A nanobody against a Bacillus DUF2624 domain-containing protein

The target is the DUF2624 domain-containing protein from Bacillus sp. M6-12: MPFCKETGLGSFPFPNFLLFQFTAKQLSHMLKKRRDRMKLYEMMINHKLNRIQAGELKEIARQYGISIEYSQAEKISKILNGKNINIFDKRQRDGVIKQVSIILGNETAAQIESIFLSLTNT

The starting binder is a nanobody, numbered sequentially along its chain: QVQLQESGGGLVQPGGSLRLSCAASGSTAGILVMGWYRQVPGKERELVATIFFTGSKVFADSARGRFTISRGNAKNTVYLQMNNLKPEDTAVYYCWSDSLSGGYQETWGQGTQVTVSS

All structures and outcomes here are computed predictions, and none has been tested by experiment.

1. We begin with p.Ala29Tyr/p.Tyr104Trp. In CDR1, Ala29 rests against target Tyr64; in CDR3, Tyr104 lies against target Met38 and Tyr41 and makes a backbone hydrogen bond to Arg37. The modelled interaction gets weaker, so the parent sequence stays. Both new rings keep the old packing partners, but the hydrogen bond disappears. Extra bulk may be the trouble, though we cannot say at which position.

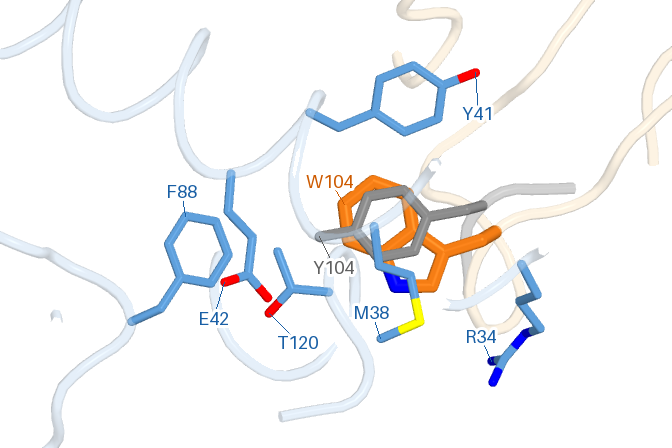
The p.Tyr104Trp site near target Met38 and Tyr41, with the old side chain gray, the new one orange and target residues blue. Dashes in these pictures mark polar contacts in a single prediction; the description keeps to bonds found in a majority of the models.

2. Next is p.Val33Met/p.Gly55Val. Val33 in CDR1 touches target Tyr41, while Gly55 in CDR2 has no lasting partner. This mutant is predicted to bind more weakly and is dropped. Met33 additionally reaches target Leu31 and Val55 finds nothing, but the binder moves, separating its Phe52 from target Leu27 and its Phe53 from Met44. Either substitution could be responsible.

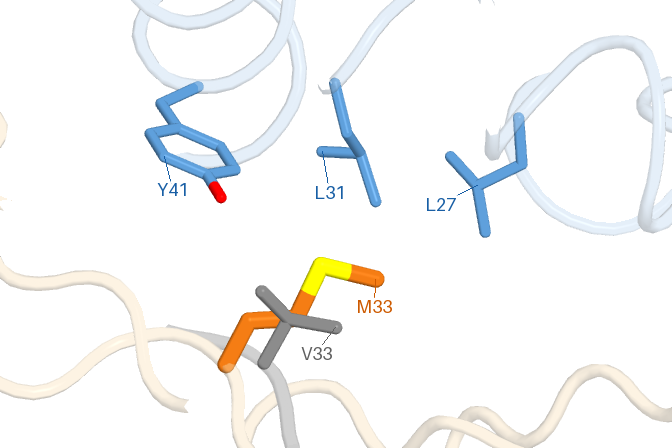
The p.Val33Met site with target Leu27, Leu31 and Tyr41.

3. In p.Phe52Ser/p.Phe53His, neighbouring CDR2 rings change together. Phe52 contacts target Leu27 and Met44, and Phe53 covers target Met44, Ile45 and Lys48. Predicted binding is much weaker, and we keep the parent sequence. The binder repositions, with Ser52 only grazing Met44 and His53 retaining Met44 alone. Smaller, more polar side chains probably cover this greasy helical surface poorly.

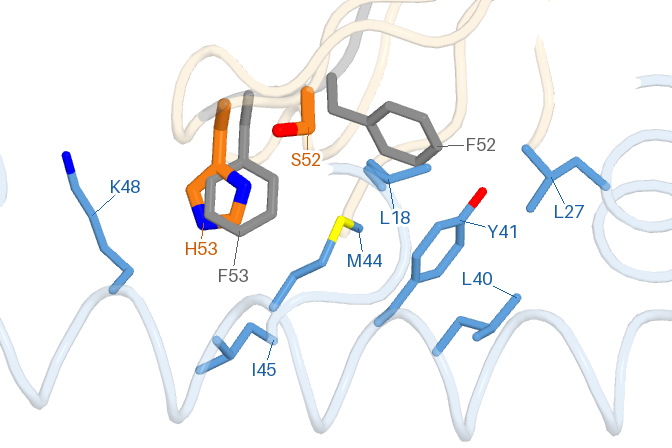
The p.Phe52Ser/p.Phe53His sites with target residues including Leu27, Met44, Ile45 and Lys48.

4. With p.Gly102Leu we turn to a CDR3 glycine that brushes target Leu119 and Asn121. The modelled interaction is essentially unchanged, and the substitution is not kept. Leu102 merely skims target Thr122, so the added side chain seems to find little to bury itself against.

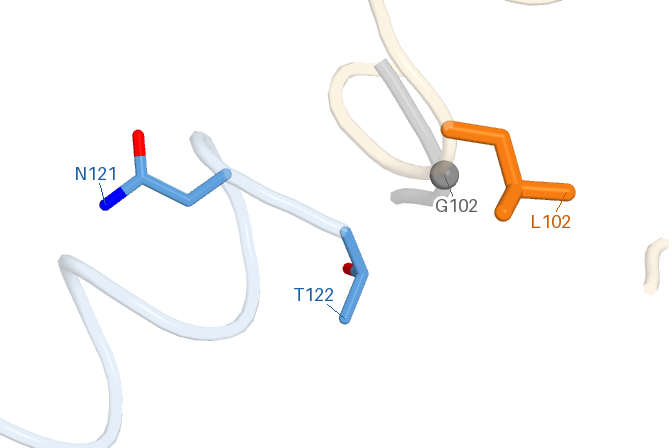
The p.Gly102Leu site with target Asn121 and Thr122.

5. Now take p.Leu32Asn, in CDR1, where leucine sits against target Tyr41 and Ile45. The mutant is predicted to bind more weakly, so leucine stays. Asn32 keeps Tyr41 but loses Ile45, the binder settles differently, and its Asp98 no longer hydrogen-bonds to Tyr41. A polar amide is probably a poor partner for this hydrophobic patch.

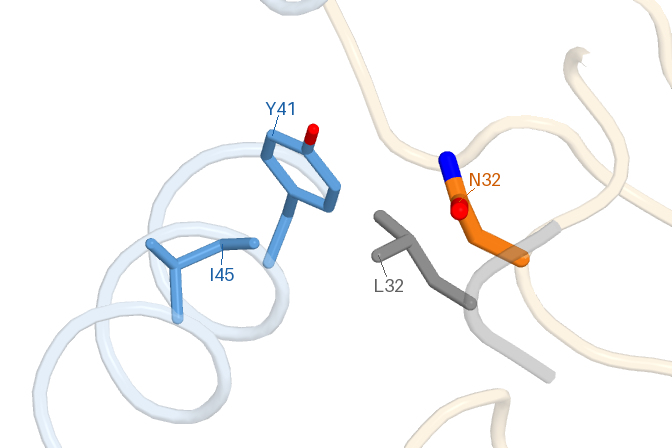
The p.Leu32Asn site with target Tyr41 and Ile45.

6. The substitution p.Tyr104Phe removes the hydroxyl from the CDR3 residue that meets target Arg37, Met38 and Tyr41. Predicted binding holds about level, and the parent sequence stands. Phe104 preserves both the packing and the backbone hydrogen bond, which suggests that the hydroxyl contributes little.

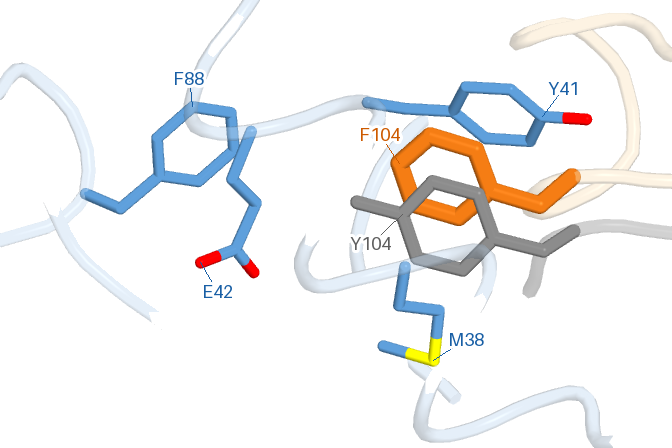
The p.Tyr104Phe site with target Met38, Tyr41, Glu42 and Phe88.

7. Conversely, p.Phe53Tyr adds a hydroxyl to the CDR2 ring lying over target Met44, Ile45 and Lys48. Here the modelled interaction gets weaker, and we retain phenylalanine. Tyr53 gains a hydrogen bond to the backbone of Met44 but lets go of Ile45. A hydroxyl must shed water to enter an interface, and the new bond may not repay that cost and the lost packing.

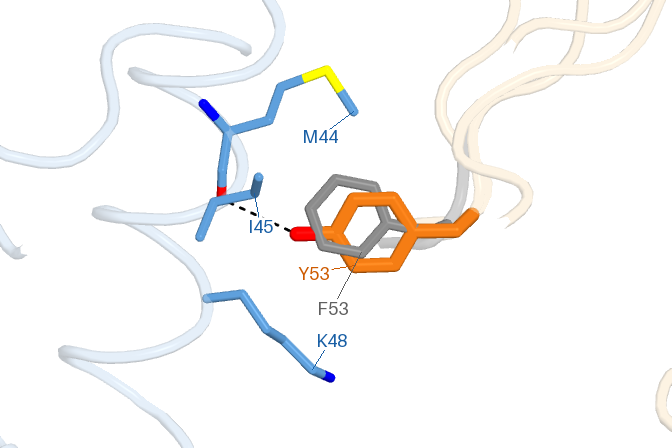
The p.Phe53Tyr site with target Met44, Ile45 and Lys48.

8. With p.Phe52Gly, we remove the CDR2 side chain that contacts target Leu27 and Met44. This mutant is predicted to bind far more weakly and is discarded. Gly52 hardly reaches Met44, and the salt bridge from binder Glu106 to target Arg37 also goes. Since this substitution comes alone, it points to Phe52 as a likely anchor, consistent with the serine mutant.

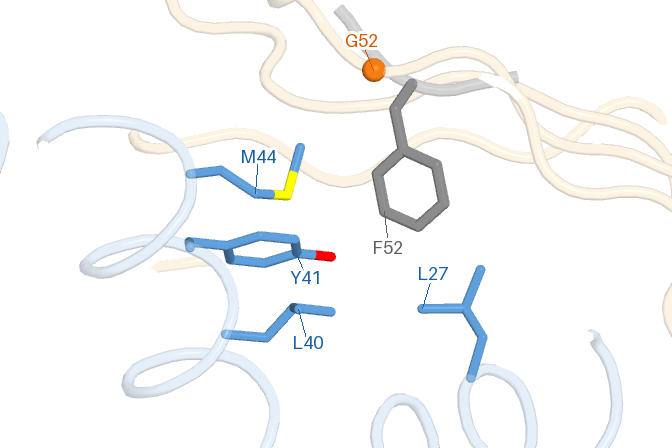
The p.Phe52Gly site with target Leu27, Leu40, Tyr41 and Met44.

9. Staying in CDR2, we have p.Gly55Tyr/p.Val58Asp. Gly55 makes no regular contact, whereas Val58 nestles against target Phe22, Ala24 and Leu27. The modelled interaction gets weaker; neither substitution is kept. In a changed orientation, Tyr55 meets target Glu56 and binder Glu44 pairs with target Lys32, but Asp58 has no stable partner. A charge probably suits valine's nonpolar site poorly, although the tyrosine may share the blame.

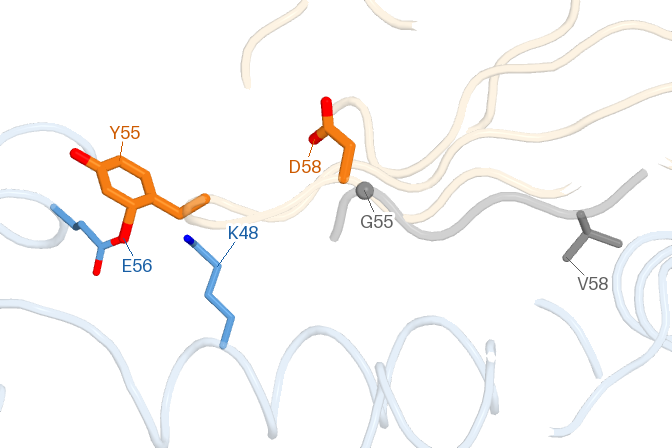
The p.Gly55Tyr/p.Val58Asp sites with target Lys48 and Glu56, the old binder overlaid on the new pose.

10. Next comes p.Phe53Tyr/p.Val58Leu, altering the CDR2 ring on target Met44, Ile45 and Lys48 and the valine on Phe22, Ala24 and Leu27. Predicted binding becomes much weaker, leaving the parent sequence in place. Tyr53 behaves as before, Leu58 misses Phe22, and the binder is displaced. The drop exceeds that for tyrosine alone, so the longer leucine probably adds a penalty, at least in this pairing.

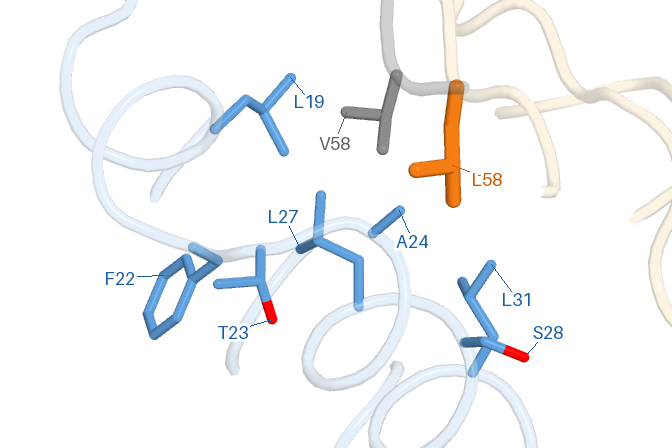
The p.Val58Leu site with target residues including Phe22, Ala24 and Leu27.

11. In p.Ala29Ile, we enlarge the CDR1 residue beside target Tyr64. The mutant is predicted to bind about as tightly as the parent sequence, which we keep. Ile29 still touches only Tyr64, so this position appears to tolerate some bulk without rewarding it.

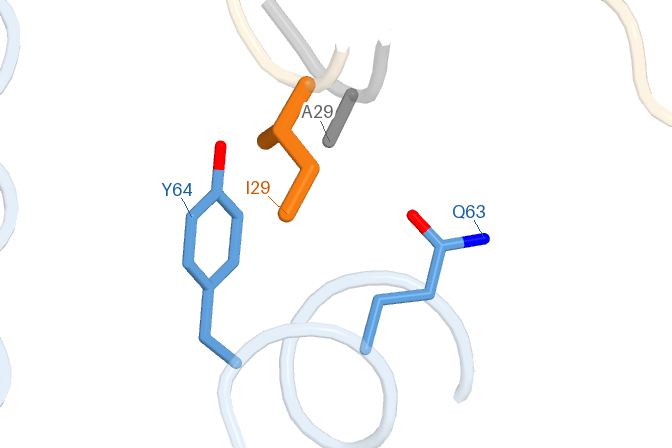
The p.Ala29Ile site with target Gln63 and Tyr64.

12. The substitution p.Tyr104Glu puts an acid in place of the CDR3 residue that engages target Arg37, Met38 and Tyr41. The modelled interaction hardly changes, and tyrosine is retained. Glu104 makes no persistent contact, but the binder readjusts, bringing its Phe52 and Leu100 onto Tyr41. These contacts may compensate, so a ring at 104 looks dispensable in this background.

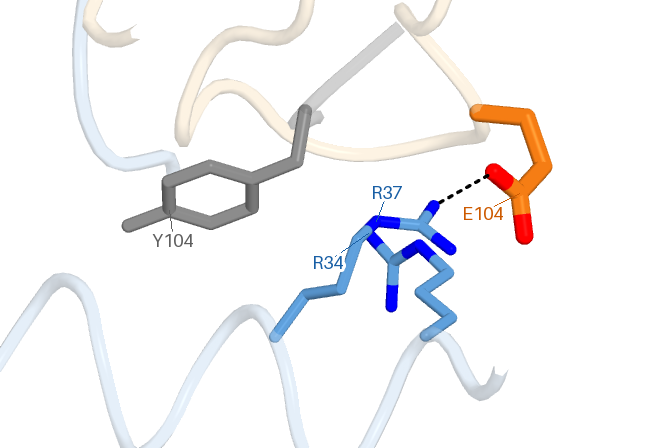
The p.Tyr104Glu site with target Arg34 and Arg37, the old binder superimposed on the new pose.

13. Back in CDR2, p.Thr54Asp changes a residue that only brushes target Met44. The modelled interaction gets stronger, and this mutant becomes the parent sequence. Asp54 is just as marginal a contact. Elsewhere, binder Asp98 now rests against target Arg37, while binder Leu47 and Thr50 leave target Leu27. Similar changes occur in mutants with no gain, so the contacts do not explain this result.

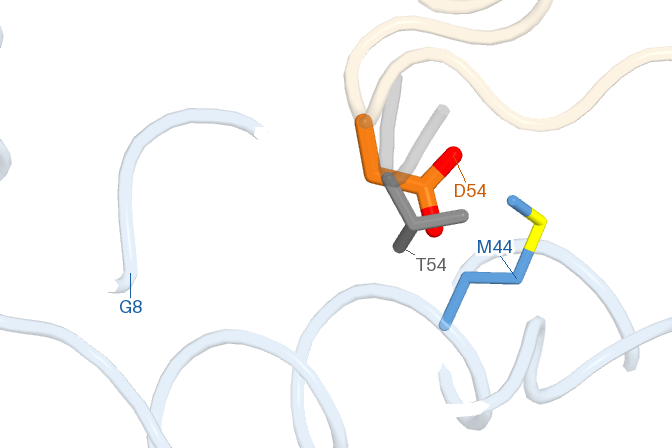
The p.Thr54Asp site with target Gly8 and Met44.

14. On that background we make p.Leu100Met/p.Gly103Asn, both in CDR3. Leu100 now touches target Leu119, and Gly103 grazes target Arg34. The mutant is predicted to bind more tightly, so both substitutions go forward. Met100 reaches Ile45 and Thr120 as well as Leu119, and Asn103 makes a backbone hydrogen bond to Arg34. Flexible methionine may fill the space between target helices better, but the pair must share the credit.

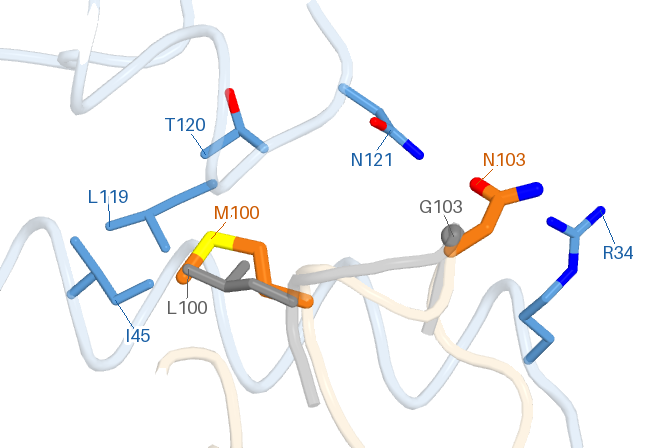
The p.Leu100Met/p.Gly103Asn sites with target Arg34, Ile45, Leu119, Thr120 and Asn121.

15. We return to CDR1 with p.Leu32Ile. In the current parent sequence, Leu32 contacts only target Tyr41. Again the modelled interaction gets stronger, and isoleucine joins the parent sequence. Ile32 recovers target Ile45, binder Met100 trades Leu119 for Tyr41 and Phe88, and binder Ser101 takes over Leu119. Together with the asparagine mutant, this suggests that position 32 needs a hydrophobic side chain shaped to touch both Tyr41 and Ile45.

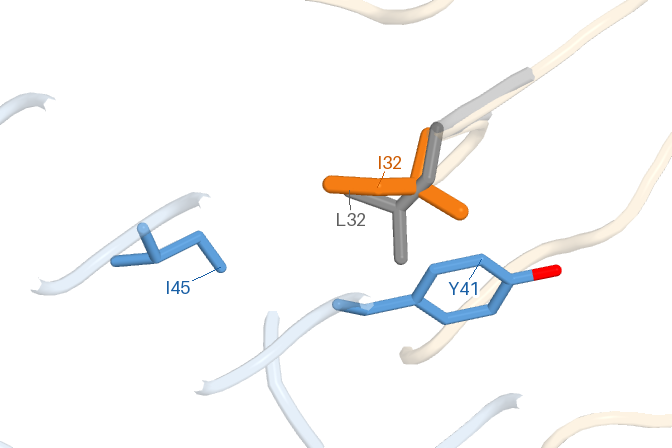
The p.Leu32Ile site with target Tyr41 and Ile45.

16. With p.Met100Phe, a ring replaces the CDR3 methionine lying among target Tyr41, Ile45, Phe88 and Thr120. This mutant is predicted to bind much more weakly, so methionine stays. Phe100 gains Met38 and Glu42 but loses Ile45, while binder Tyr104 loses Met38, Tyr41 and its hydrogen bond to Arg37. The rigid ring probably crowds its neighbour while leaving methionine's place by Ile45 unfilled.

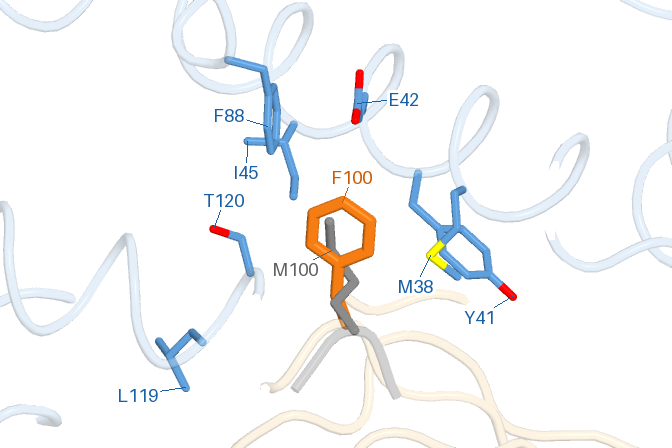
The p.Met100Phe site with target residues including Met38, Tyr41, Glu42, Ile45 and Phe88.

The best design overall is mutant 15, carrying p.Leu32Ile/p.Thr54Asp/p.Leu100Met/p.Gly103Asn. Its interface is modelled with confidence, and it is predicted to bind far more tightly than the starting nanobody.

Its sequence is: QVQLQESGGGLVQPGGSLRLSCAASGSTAGIIVMGWYRQVPGKERELVATIFFDGSKVFADSARGRFTISRGNAKNTVYLQMNNLKPEDTAVYYCWSDSMSGNYQETWGQGTQVTVSS

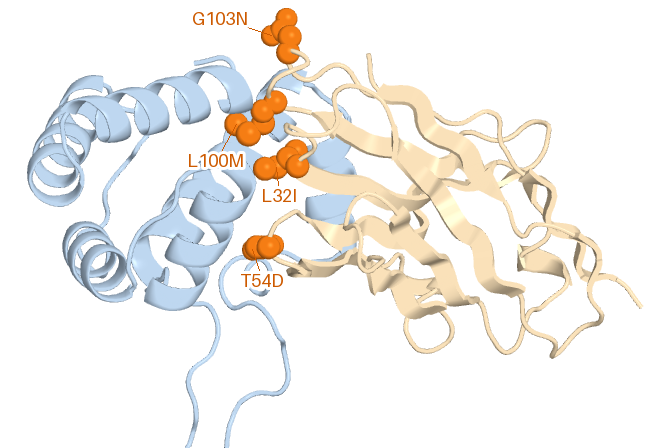
The final complex, with the target pale blue, the binder pale orange and side chains that differ from the start as orange spheres.

So what does this target want? The predictions favor close hydrophobic cover of its helical Tyr41, Met44 and Ile45. On the binder, that means phenylalanine at 52 and 53, isoleucine at 32 and flexible methionine at 100, with a small valine at 58 against target Ala24 and Leu27. Losing the Ile45 contact at 32, 53 or 100 accompanies weaker predicted binding in these mutants.

Around this core, binder Asp98 and Glu106 form salt bridges with target Arg37, though neither was varied. The predictions also favor Asp54, for unclear reasons, and Asn103, introduced only alongside Met100 and hydrogen-bonded to target Asn121 in the final model. Binder positions 29, 102 and 104 each tolerate at least one substitution without gain. The models argue against shrinking Phe52, adding polarity at 32 or 53, and placing phenylalanine at 100, and, less certainly, against charge or extra length at 58.